# Two Helices on a Striped Surface: Recognition of a DUF2808 Domain

The chemical problem here is a surface that is neither greasy nor polar, but both in close alternation. The target is a DUF2808 domain-containing protein from Leptolyngbyaceae. Its strands present V72, F110 and L156 among the charged residues D74, K103, D105, E112, R146 and R157, while nearby loops add E107, N108, A153, P154 and L155. A binder has to cover the hydrophobic patches without stranding the charges between them.

Target: MRRTALAGTIATLTVLSLPVITHSQGLTIFSGVPAEKQLSSRVDFGGNPSAFDRYRLRIDKKKMKLAAAQFVIDYPDYFDGKLDPKNVELYVNGKKVALQEVKWDEENFFIELFPQEPVPAGSSVEIMLSNVKNPRNNGMYYFNCRVLTPGDAPLLRDIGTWIIEIS

The starting binder is a 69-residue minibinder whose two helices lie against this surface.

Starting design: QEEDEEEEEELRDILREFEYIERMERAIERARERGEDPELVEENREYFRNRRERAEARLRRFLARRARQ

The predicted pose of the binder on its target:
């Protein structure tokens, strides 16, 4: 369990596997990411390999069950694109909010966002990564999101996974 | 000169990571004491244990590069 939750283990493969039976009850099983864990995203400029692009990573308000003092995004080690912490913006309910800090740890494949004020529970959230250089290879890249609740005993809580398709 | 400033910034980043990890380890212990879900507590312990290992490796590489100069 820890391996799956913590590593953002994106062993959920095979977007091209059409044999996956989708249920008529609206559950989609085209990827290994359970539907309740899949977060909405958009790639603004086509998702072309090695090209510069912009990722909009969204958290629907119903997924924001608790306030967030910090966002942590883990991405796969085969993502050889480039991110720039200066080009990270946070939108809460459609309005840009101030970030105290953005940290990008290239060696360990994560980005951390520290808003100046905790993001309230129930907020609609968009993290915008501008001027991203896409990875060289086509594929599905799974970006996992955790949030840290405010207070003096906070714990990281898994929110879900964005699927970024490069093709 | 410019290289010294870059090394000082890198060292400060490494030290800030250790400070953050220590704060989180204390927060996790407080969460355990308050009866938070033991599985969630253990997930967090593992997450920060892994981060500590990576921070230690980063520090070792930094020191090795500096010693080479």
């Amino acid at each position: 369990m820890r391996r799956t939750a913590l590593a953002g283990t994106i062993a959920t493969l095979t977007v091209l596997s059409l044999p996956v039976i989708t249920h008529s009850q609206g559950l989609t099983i085209f990827s290994g990411v359970p539907a309740e864990k899949q977060l909405s995203s958009r790639v603004d400029f086509g998702g072309n390999p090695s090209a510069f692009d912009r990722y909009r990573l969204r958290i629907d308000k119903k997924k924001m069950k608790l306030a967030a003092a910090q966002f942590v995004i883990d991405y796969p080690d085969y993502f050889d694109g480039k991110l720039d912490p200066k080009n990270v913006e946070l939108y809460v309910n459609g309005k840009k909010v101030a970030l105290q800090e953005v940290k990008w740890d290239e060696e360990n494949f994560f980005i951390e966002l520290f808003p100046q004020e905790p993001v309230p529970a129930g907020s609609s959230v968009e993290i915008m990564l501008s001027n991203v250089k896409n990875p060289r290879n086509n594929g599905m890249y799974y970006f996992n999101c955790r949030v840290l609740t405010p207070g003096d005993a906070p714990l990281l809580r898994d929110i879900g996974t964005w699927i970024i398709e490069i093709s | 000169q410019e290289e010294d400033e870059e090394e000082e910034e890198e060292l400060r980043d490494i030290l800030r990571e250790f400070e953050y990890i220590e704060r989180m380890e204390r927060a996790i212990e407080r969460a355990r004491e308050r009866g938070e879900d033991p599985e969630l507590v253990e997930e967090n312990r593992e997450y920060f244990r892994n981060r500590r290992e990576r921070a230690e490796a980063r520090l070792r590489r930094f020191l090795a590069r500096r010693a080479r100069q």

In its modelled complex, helix 1 places E17 by K103 and R34 by D152, with small and greasy residues between them near L155. Helix 2 runs N44, Y47, F48 and R51 across the strands, then reaches the E107–N108 loop with R54 and R61.

Nobody has measured binding here: structures and effects alike are a prediction model's output. Each mutant is built on the incumbent, the best design so far, and replaces it only if predicted to bind better; otherwise its changes are dropped.

## Across the strands

The first mutant combines Y20L, N44M and R51I. Under these changes, predicted binding to the target is far worse. In the incumbent, Y20 on helix 1 hydrogen-bonds to Q70, while on helix 2 N44 bonds to the backbone of L156 and R51 pairs with E112. The mutant adopts a different pose: L20 lies on V72, F110 and R146, I51 meets L148, P154 and L156, and M44 has no lasting contact. Three polar side chains have become greasy ones, which probably leaves the polar parts of the site unanswered.

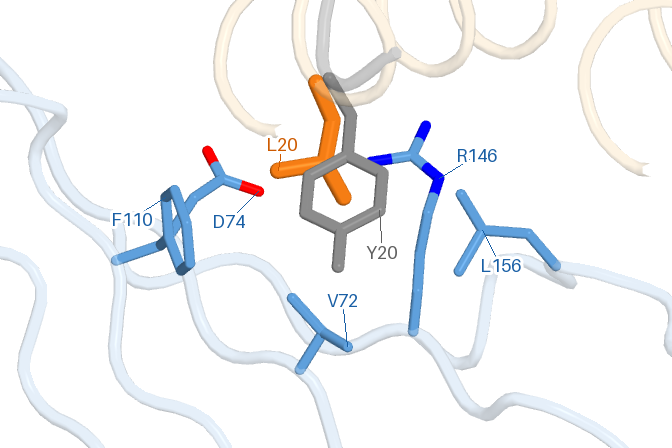
Y20L, with the old binder laid onto the new pose, near target residues V72, D74, F110, R146 and L156; the old side chain is gray, the new one orange and the target blue. Here and below, any dashes link polar atoms that lie close in one sampled model; the discussion ignores those that don't recur across predictions.

The next mutant carries R34K and N44G. With them, this binder is predicted to hold the target far more loosely. R34, near the end of helix 1, forms a salt bridge with D152 and rests on A153; N44 touches L155 and L156 as well as bonding to the latter's backbone. The model finds no reliable pose for the mutant, so new contacts cannot be read. Lysine keeps the positive charge at 34, but glycine has no side chain to replace what N44 does, a plausible source of the loss.

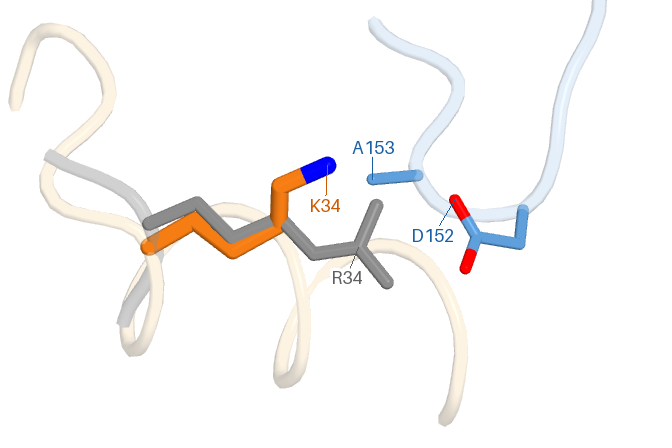
R34K beside target residues D152 and A153.

## At the E107–N108 loop

N50E and R58H come together on helix 2. The pair is likely an improvement, and E50 and H58 enter the new incumbent. Position 50 has no steady target contact before or after. At 58, arginine only grazes the target's E107, whereas histidine rests against it. Nearby, E17 gains contact with F110 and R54 now bonds to the backbone of N108, while E36 loses its contacts with L155 and R157. The closer fit at the loop may help, but the contacts do not separate the two changes.

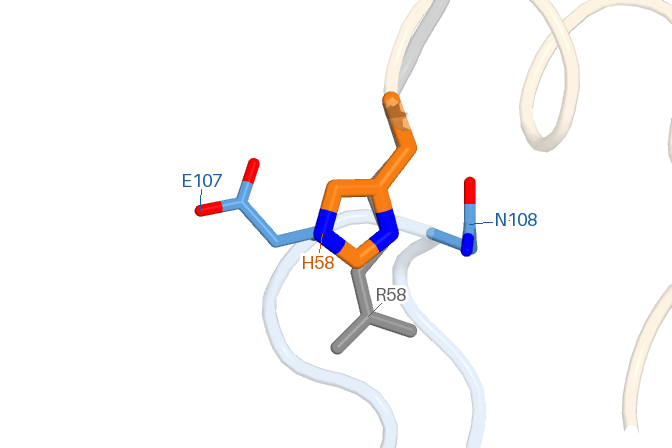
R58H, with the old binder laid onto the new pose, near target residues E107 and N108.

## Helix 1 alanines and their partners across the groove

A27L on helix 1 is paired with R51M on helix 2. Under these changes, binding to the target is predicted to be far worse. A27 has only marginal contact with P154 and L155, but R51 lies on F110 and forms a salt bridge with E112, despite sitting near the like-charged K103. No dependable pose emerges for the mutant. Methionine can offer bulk to F110 but no charge to E112, which may be the costlier loss; the added bulk at 27 remains a second suspect.

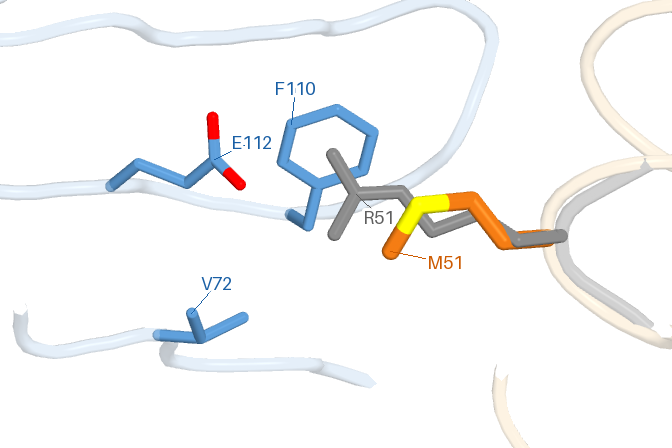
R51M, laid onto the earlier design's pose, near target residues V72, F110 and E112.

The following mutant joins A31P to N44W. It is expected to bind the target far more loosely than the incumbent. A31 rests on L155 from within helix 1, and N44 holds the backbone of L156 from helix 2. Again the model commits to no pose. Proline disfavors the interior of a helix, so A31P could disturb the scaffold itself, but the much larger tryptophan at 44 may be equally to blame.

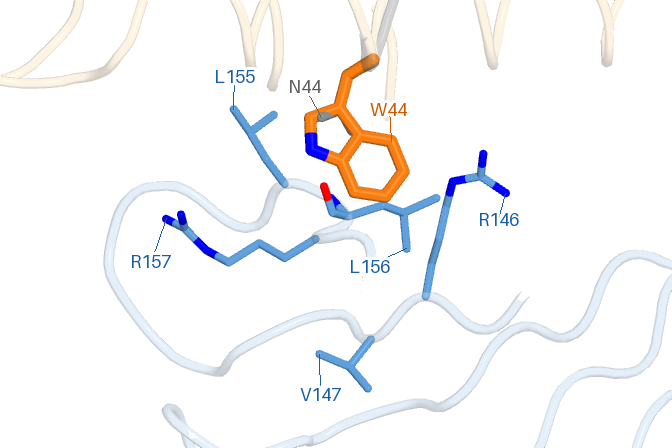
N44W, laid onto the earlier design's pose, near target residues R146, V147, L155, L156 and R157.

## Positions 55 and 58, facing the loop

E22Y on helix 1 arrives with H58N on helix 2. Together they are likely a setback. Residue 22 makes no steady contact in either form, and N58 still lies against E107, as H58 does. What disappears is around it: R54 gives up its contacts with N108, and R61 its salt bridge with E107. Losing that opposite-charge pairing plausibly weakens the hold on the loop.

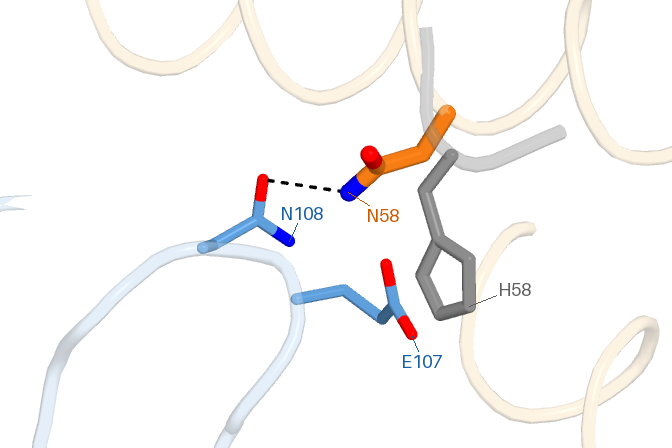
H58N near target residues E107 and N108.

The next pair is R34N and A55Y. Under them, predicted binding to the target is about the same, so the incumbent stays. R34 by now only brushes A153, and N34 makes no steady contact. A55, on the loop-facing part of helix 2, is also marginal, yet Y55 hydrogen-bonds to D105 and N108 and covers N108 and F110. In exchange, E17 leaves F110 and R54 no longer rests on N108. The large aromatic side chain perhaps takes over space its neighbors were using, so gains and losses roughly cancel.

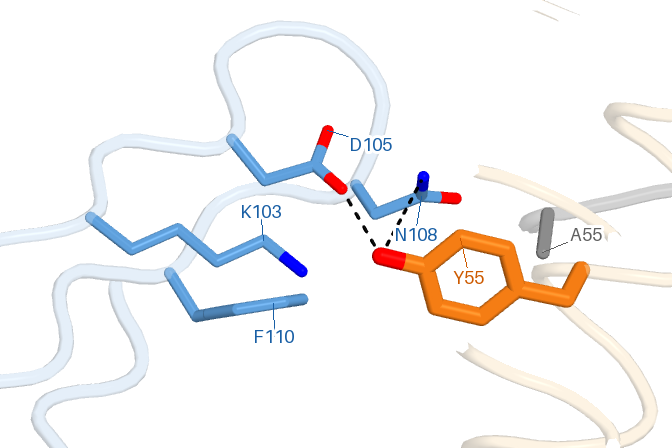
A55Y near target residues K103, D105, N108 and F110.

Q1S, D4A and A55N make up another mutant. This binder is predicted to hold the target more tightly with them, and all three changes carry forward. Residues 1 and 4, at the binder's N-terminal end, have no steady target contact before or after. Residue 55 turns from an alanine that grazes N108 into an asparagine that hydrogen-bonds to it. A small polar side chain seems well matched to this polar loop, although the three changes are never tested apart.

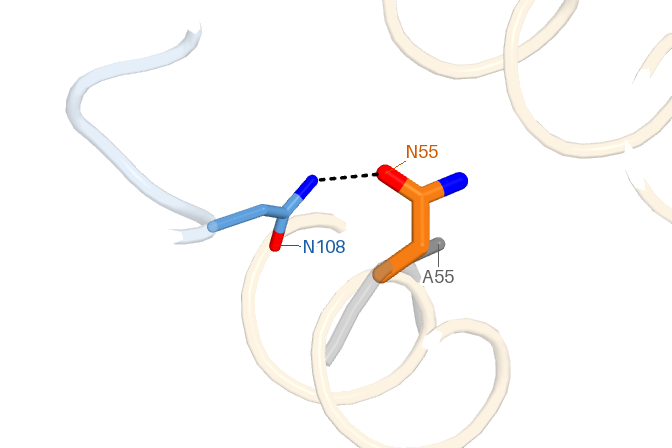
A55N near target residue N108.

M24L on helix 1 now joins H58R on helix 2. The combination is likely a setback. L24 rests on L148, where M24 is marginal, and R58 gains salt bridges with D105 and E107. But the pose shifts: N55 loses its hydrogen bond to N108 and E17 its contact with F110. The new charge pairs apparently do not repay the contacts lost elsewhere.

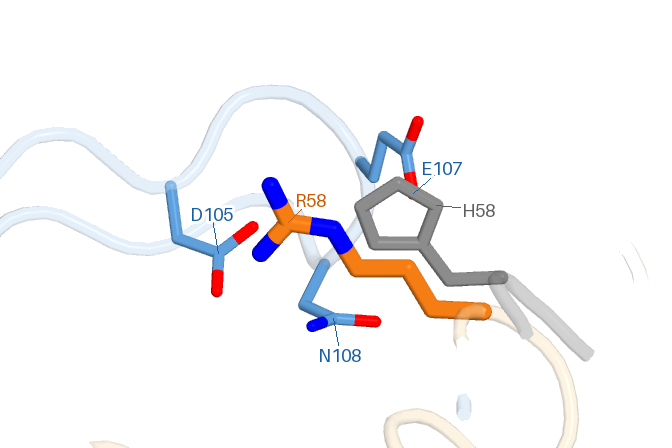
H58R near target residues D105, E107 and N108.

## Over L155, L156 and R157

L40E, V41W and R61K all fall on helix 2. Under these changes, binding to the target is predicted to be worse. L40 rests on L155 and R157; E40 keeps both contacts and adds a salt bridge with R157. W41 is as marginal to L155 as V41 was, and K61 preserves the salt bridge with E107. The pose shifts, however, and A31 leaves L155. Placing a charge beside greasy L155 may cost more than the pairing with R157 returns, though V41W is not excluded as a cause.

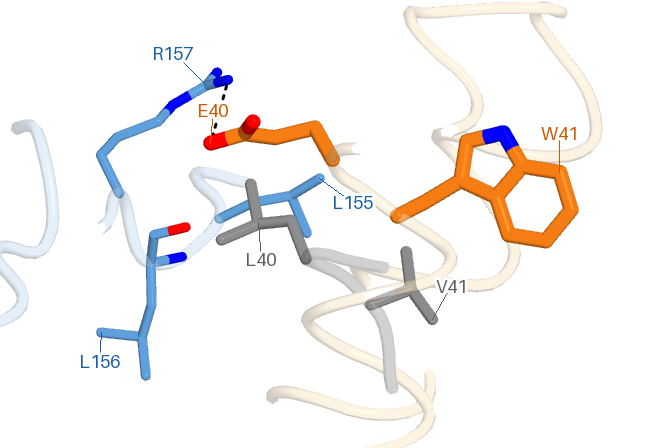
L40E and V41W near target residues L155, L156 and R157.

N44W returns, this time with R51F. The mutant is expected to bind the target far more loosely. In the incumbent, N44 reaches the backbone of L156 and R51 pairs with E112; the mutant yields no trustworthy pose. Phenylalanine could still suit F110, but it has no charge for E112, one probable reason for the loss.

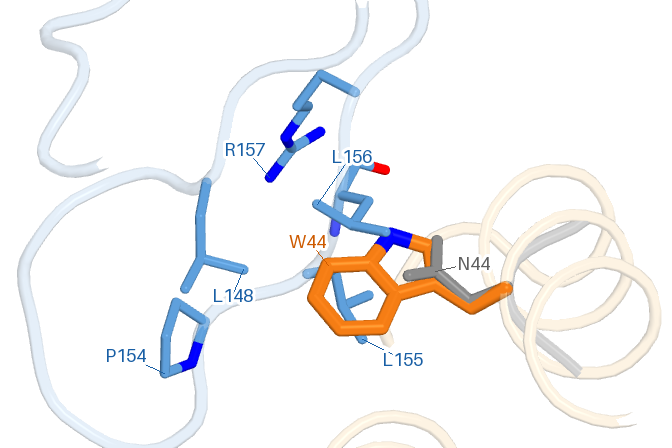
N44W, laid onto the earlier design's pose, near target residues L148, P154, L155, L156 and R157.

M24L, A27I and R34Q change three positions along helix 1. They are likely a wash. L24 grazes L148 and P154 just as M24 does, and Q34 keeps a slight contact with A153 but not with D152. I27 covers A153 and P154 more fully than alanine, while neighboring I28 loses L155. The extra greasy surface at 27 is probably offset by that loss.

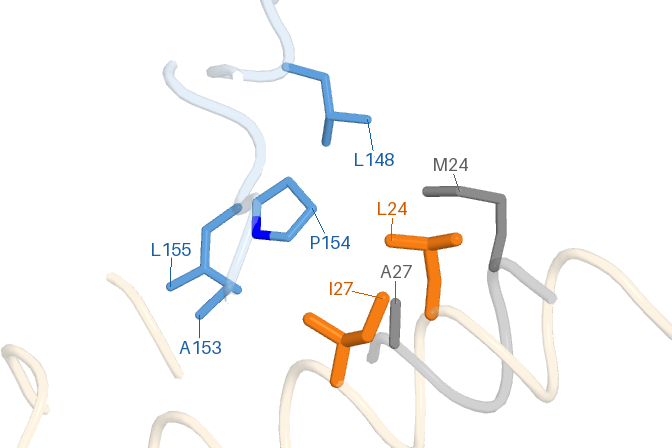
A27I and M24L near target residues L148, A153, P154 and L155.

N44F and N55L replace two asparagines on helix 2. Under them, predicted binding to the target is far worse. The incumbent's N44 bonds to the backbone of L156, and its N55 to N108. No convincing pose survives the changes. Neither replacement side chain can form a hydrogen bond, so both polar links are probably forfeited, but their shares of the loss cannot be told apart.

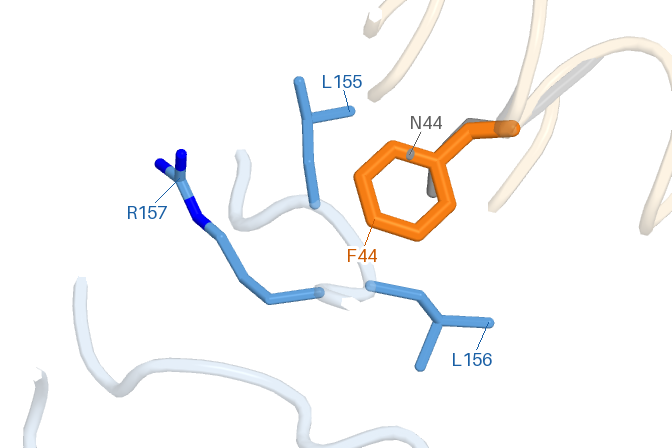
N44F, laid onto the earlier design's pose, near target residues L155, L156 and R157.

L40Y and R61K form the next pair. With them, this binder is predicted to hold the target about as well as the incumbent, which stays. Y40 still covers L155 and R157 and adds a hydrogen bond to the backbone of L155; K61 keeps its salt bridge with E107. The pose shifts slightly in its contacts, with M24 now reaching L155. Tyrosine is both aromatic and polar, which may explain why it can stand in for leucine here.

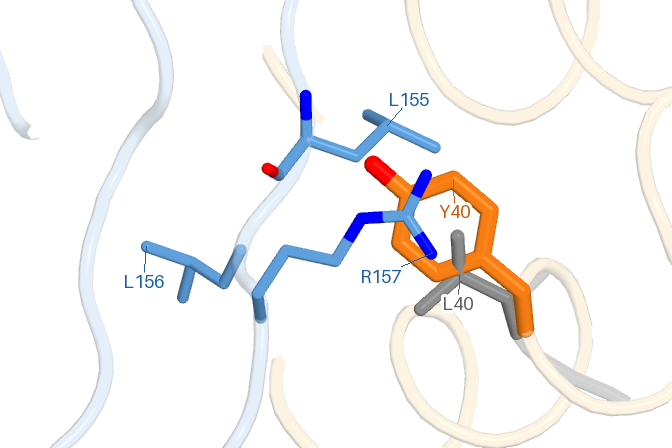
L40Y near target residues L155, L156 and R157.

## The middle of helix 2

I28L and R34Y on helix 1 accompany Y47V on helix 2. The three together are likely a large setback. Y34 gains a hydrogen bond to D152, but L28 has less contact with L155 than I28. Y47 had hydrogen-bonded to D74 and covered D74, R146 and L156; V47 retains only L156. Valine's lack of a hydroxyl and its smaller size fit that narrowing, though the pose also shifts and N55 loses N108.

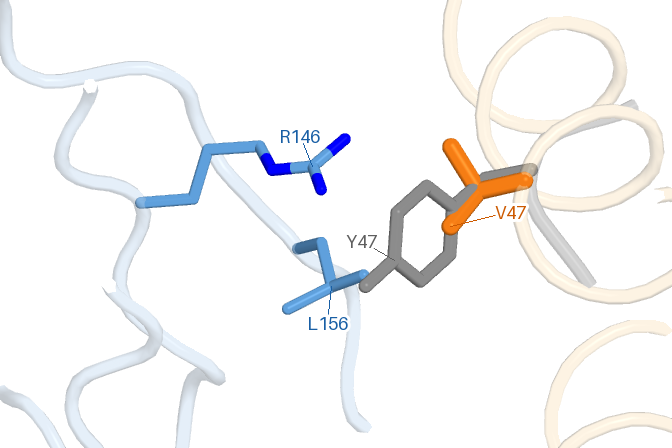
Y47V, with the old binder laid onto the new pose, near target residues R146 and L156.

F48M and R51K are neighbors on the same helix. Under these changes, binding to the target is predicted to be worse. F48 rests on L156, which M48 merely grazes. K51 keeps the positive charge, yet has only slight contact with F110 and E112, and the salt bridge is gone. Charge alone seems not to replace arginine's fuller contact, although the altered pose and F48M cloud the comparison.

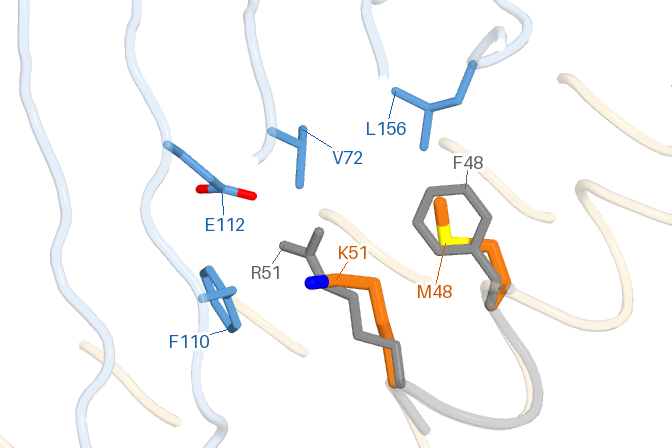
R51K and F48M near target residues V72, F110, E112 and L156.

I28V is next combined with Y47M. The mutant is expected to bind the target far more loosely. V28 still rests on L155, and M47 still covers R146 and L156, but contact with D74 is lost, including the hydrogen bond. Methionine supplies bulk without a hydroxyl, which makes the missing polar link a reasonable suspect.

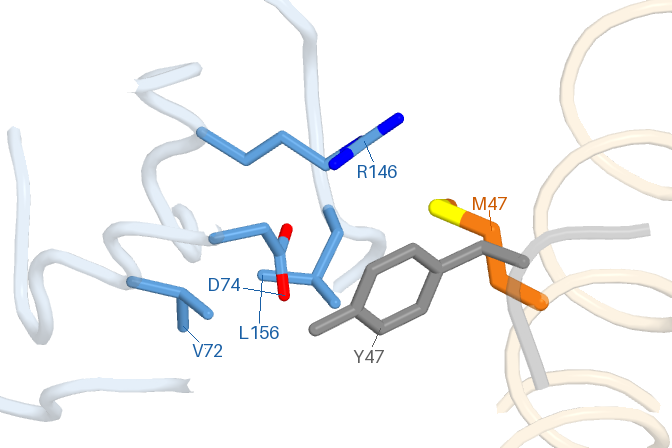
Y47M near target residues V72, D74, R146 and L156.

Y47G and R51L alter two central contacts at once. They are likely a large setback. The incumbent's Y47 serves D74, R146 and L156, while R51 serves F110 and E112. The model offers no firm pose for the mutant. Glycine provides no side chain and leucine no charge, so both polar partnerships are presumably lost.

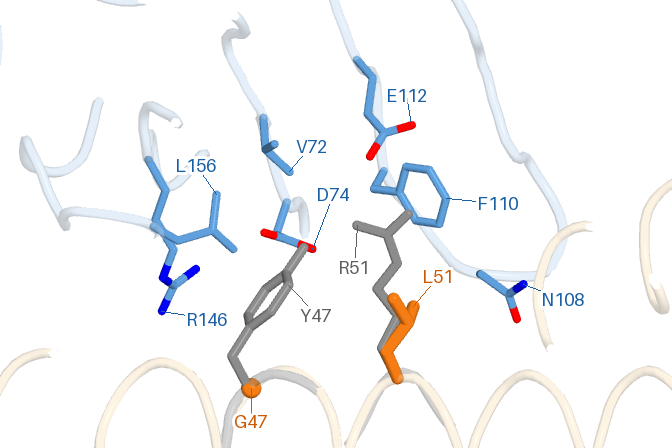
R51L and Y47G, laid onto the earlier design's pose, near target residues V72, D74, N108, F110, E112, R146 and L156.

I28V is also tried with F48K. Under this pair, predicted binding to the target is better, and V28 and K48 join the incumbent. Oddly, both new side chains touch the target less: V28 only grazes L155, and K48 only grazes L156. Gains appear at the loop, where the backbone of N55 bonds to N108 and R61 bonds to the backbone of E107, while R51 is no longer close to K103. The local contacts do not explain why the pair helps.

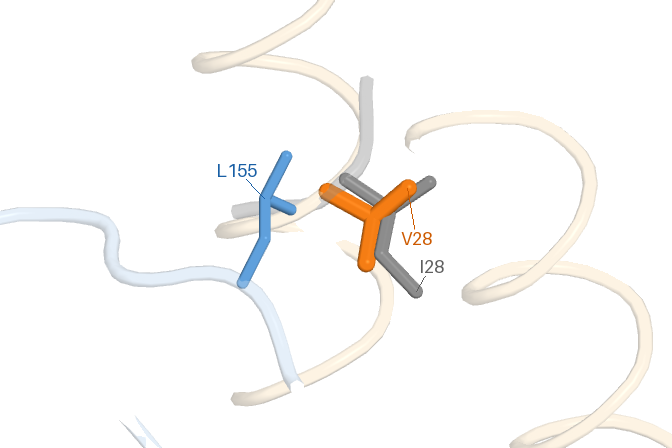
I28V near target residue L155.

## The assembled interface

This last mutant is the best design overall, and its predicted binding is far better than the starting binder's. It carries Q1S, D4A, I28V, F48K, N50E, A55N and R58H.

Final design: SEEAEEEEEELRDILREFEYIERMERAVERARERGEDPELVEENREYKRERRERNEAHLRRFLARRARQ

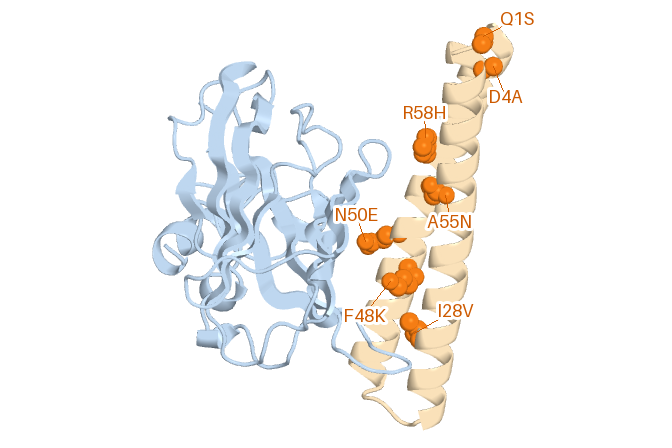
The whole final complex, with the target pale blue, the binder pale orange and the side chains that differ from the start shown as orange spheres.

## What this surface asks of a binder

The predictions favor a helix 2 that answers greasy and polar features together. Position 44 favors asparagine, which covers L155 and L156 while bonding to the latter's backbone. Methionine, glycine, phenylalanine and tryptophan all accompany large predicted losses, though always with other changes. Position 47 favors tyrosine, for contact with R146 and L156 plus a hydrogen bond to D74; valine, methionine and glycine fare badly in combination. Since I28V is tolerated beside F48K, Y47M is the likelier culprit in their shared mutant.

Position 51 favors arginine, which meets F110 and pairs with E112. Uncharged replacements come with large losses and lysine with a smaller one, none tested alone. Position 40 favors a side chain that can cover L155: leucine and tyrosine serve about equally, while glutamate appears in a weaker mutant.

At the E107–N108 loop, a small polar residue at 55, histidine at 58 and a positive charge at 61 look favorable. More charge is not automatically better, as H58R suggests. Helix 1 is more forgiving: M24L, A27I and R34Q together change little. A proline at 31 is best avoided on general grounds, though its own effect is unresolved. Above all, the predictions advise against trading the central polar side chains for purely greasy ones, even where the target looks greasy.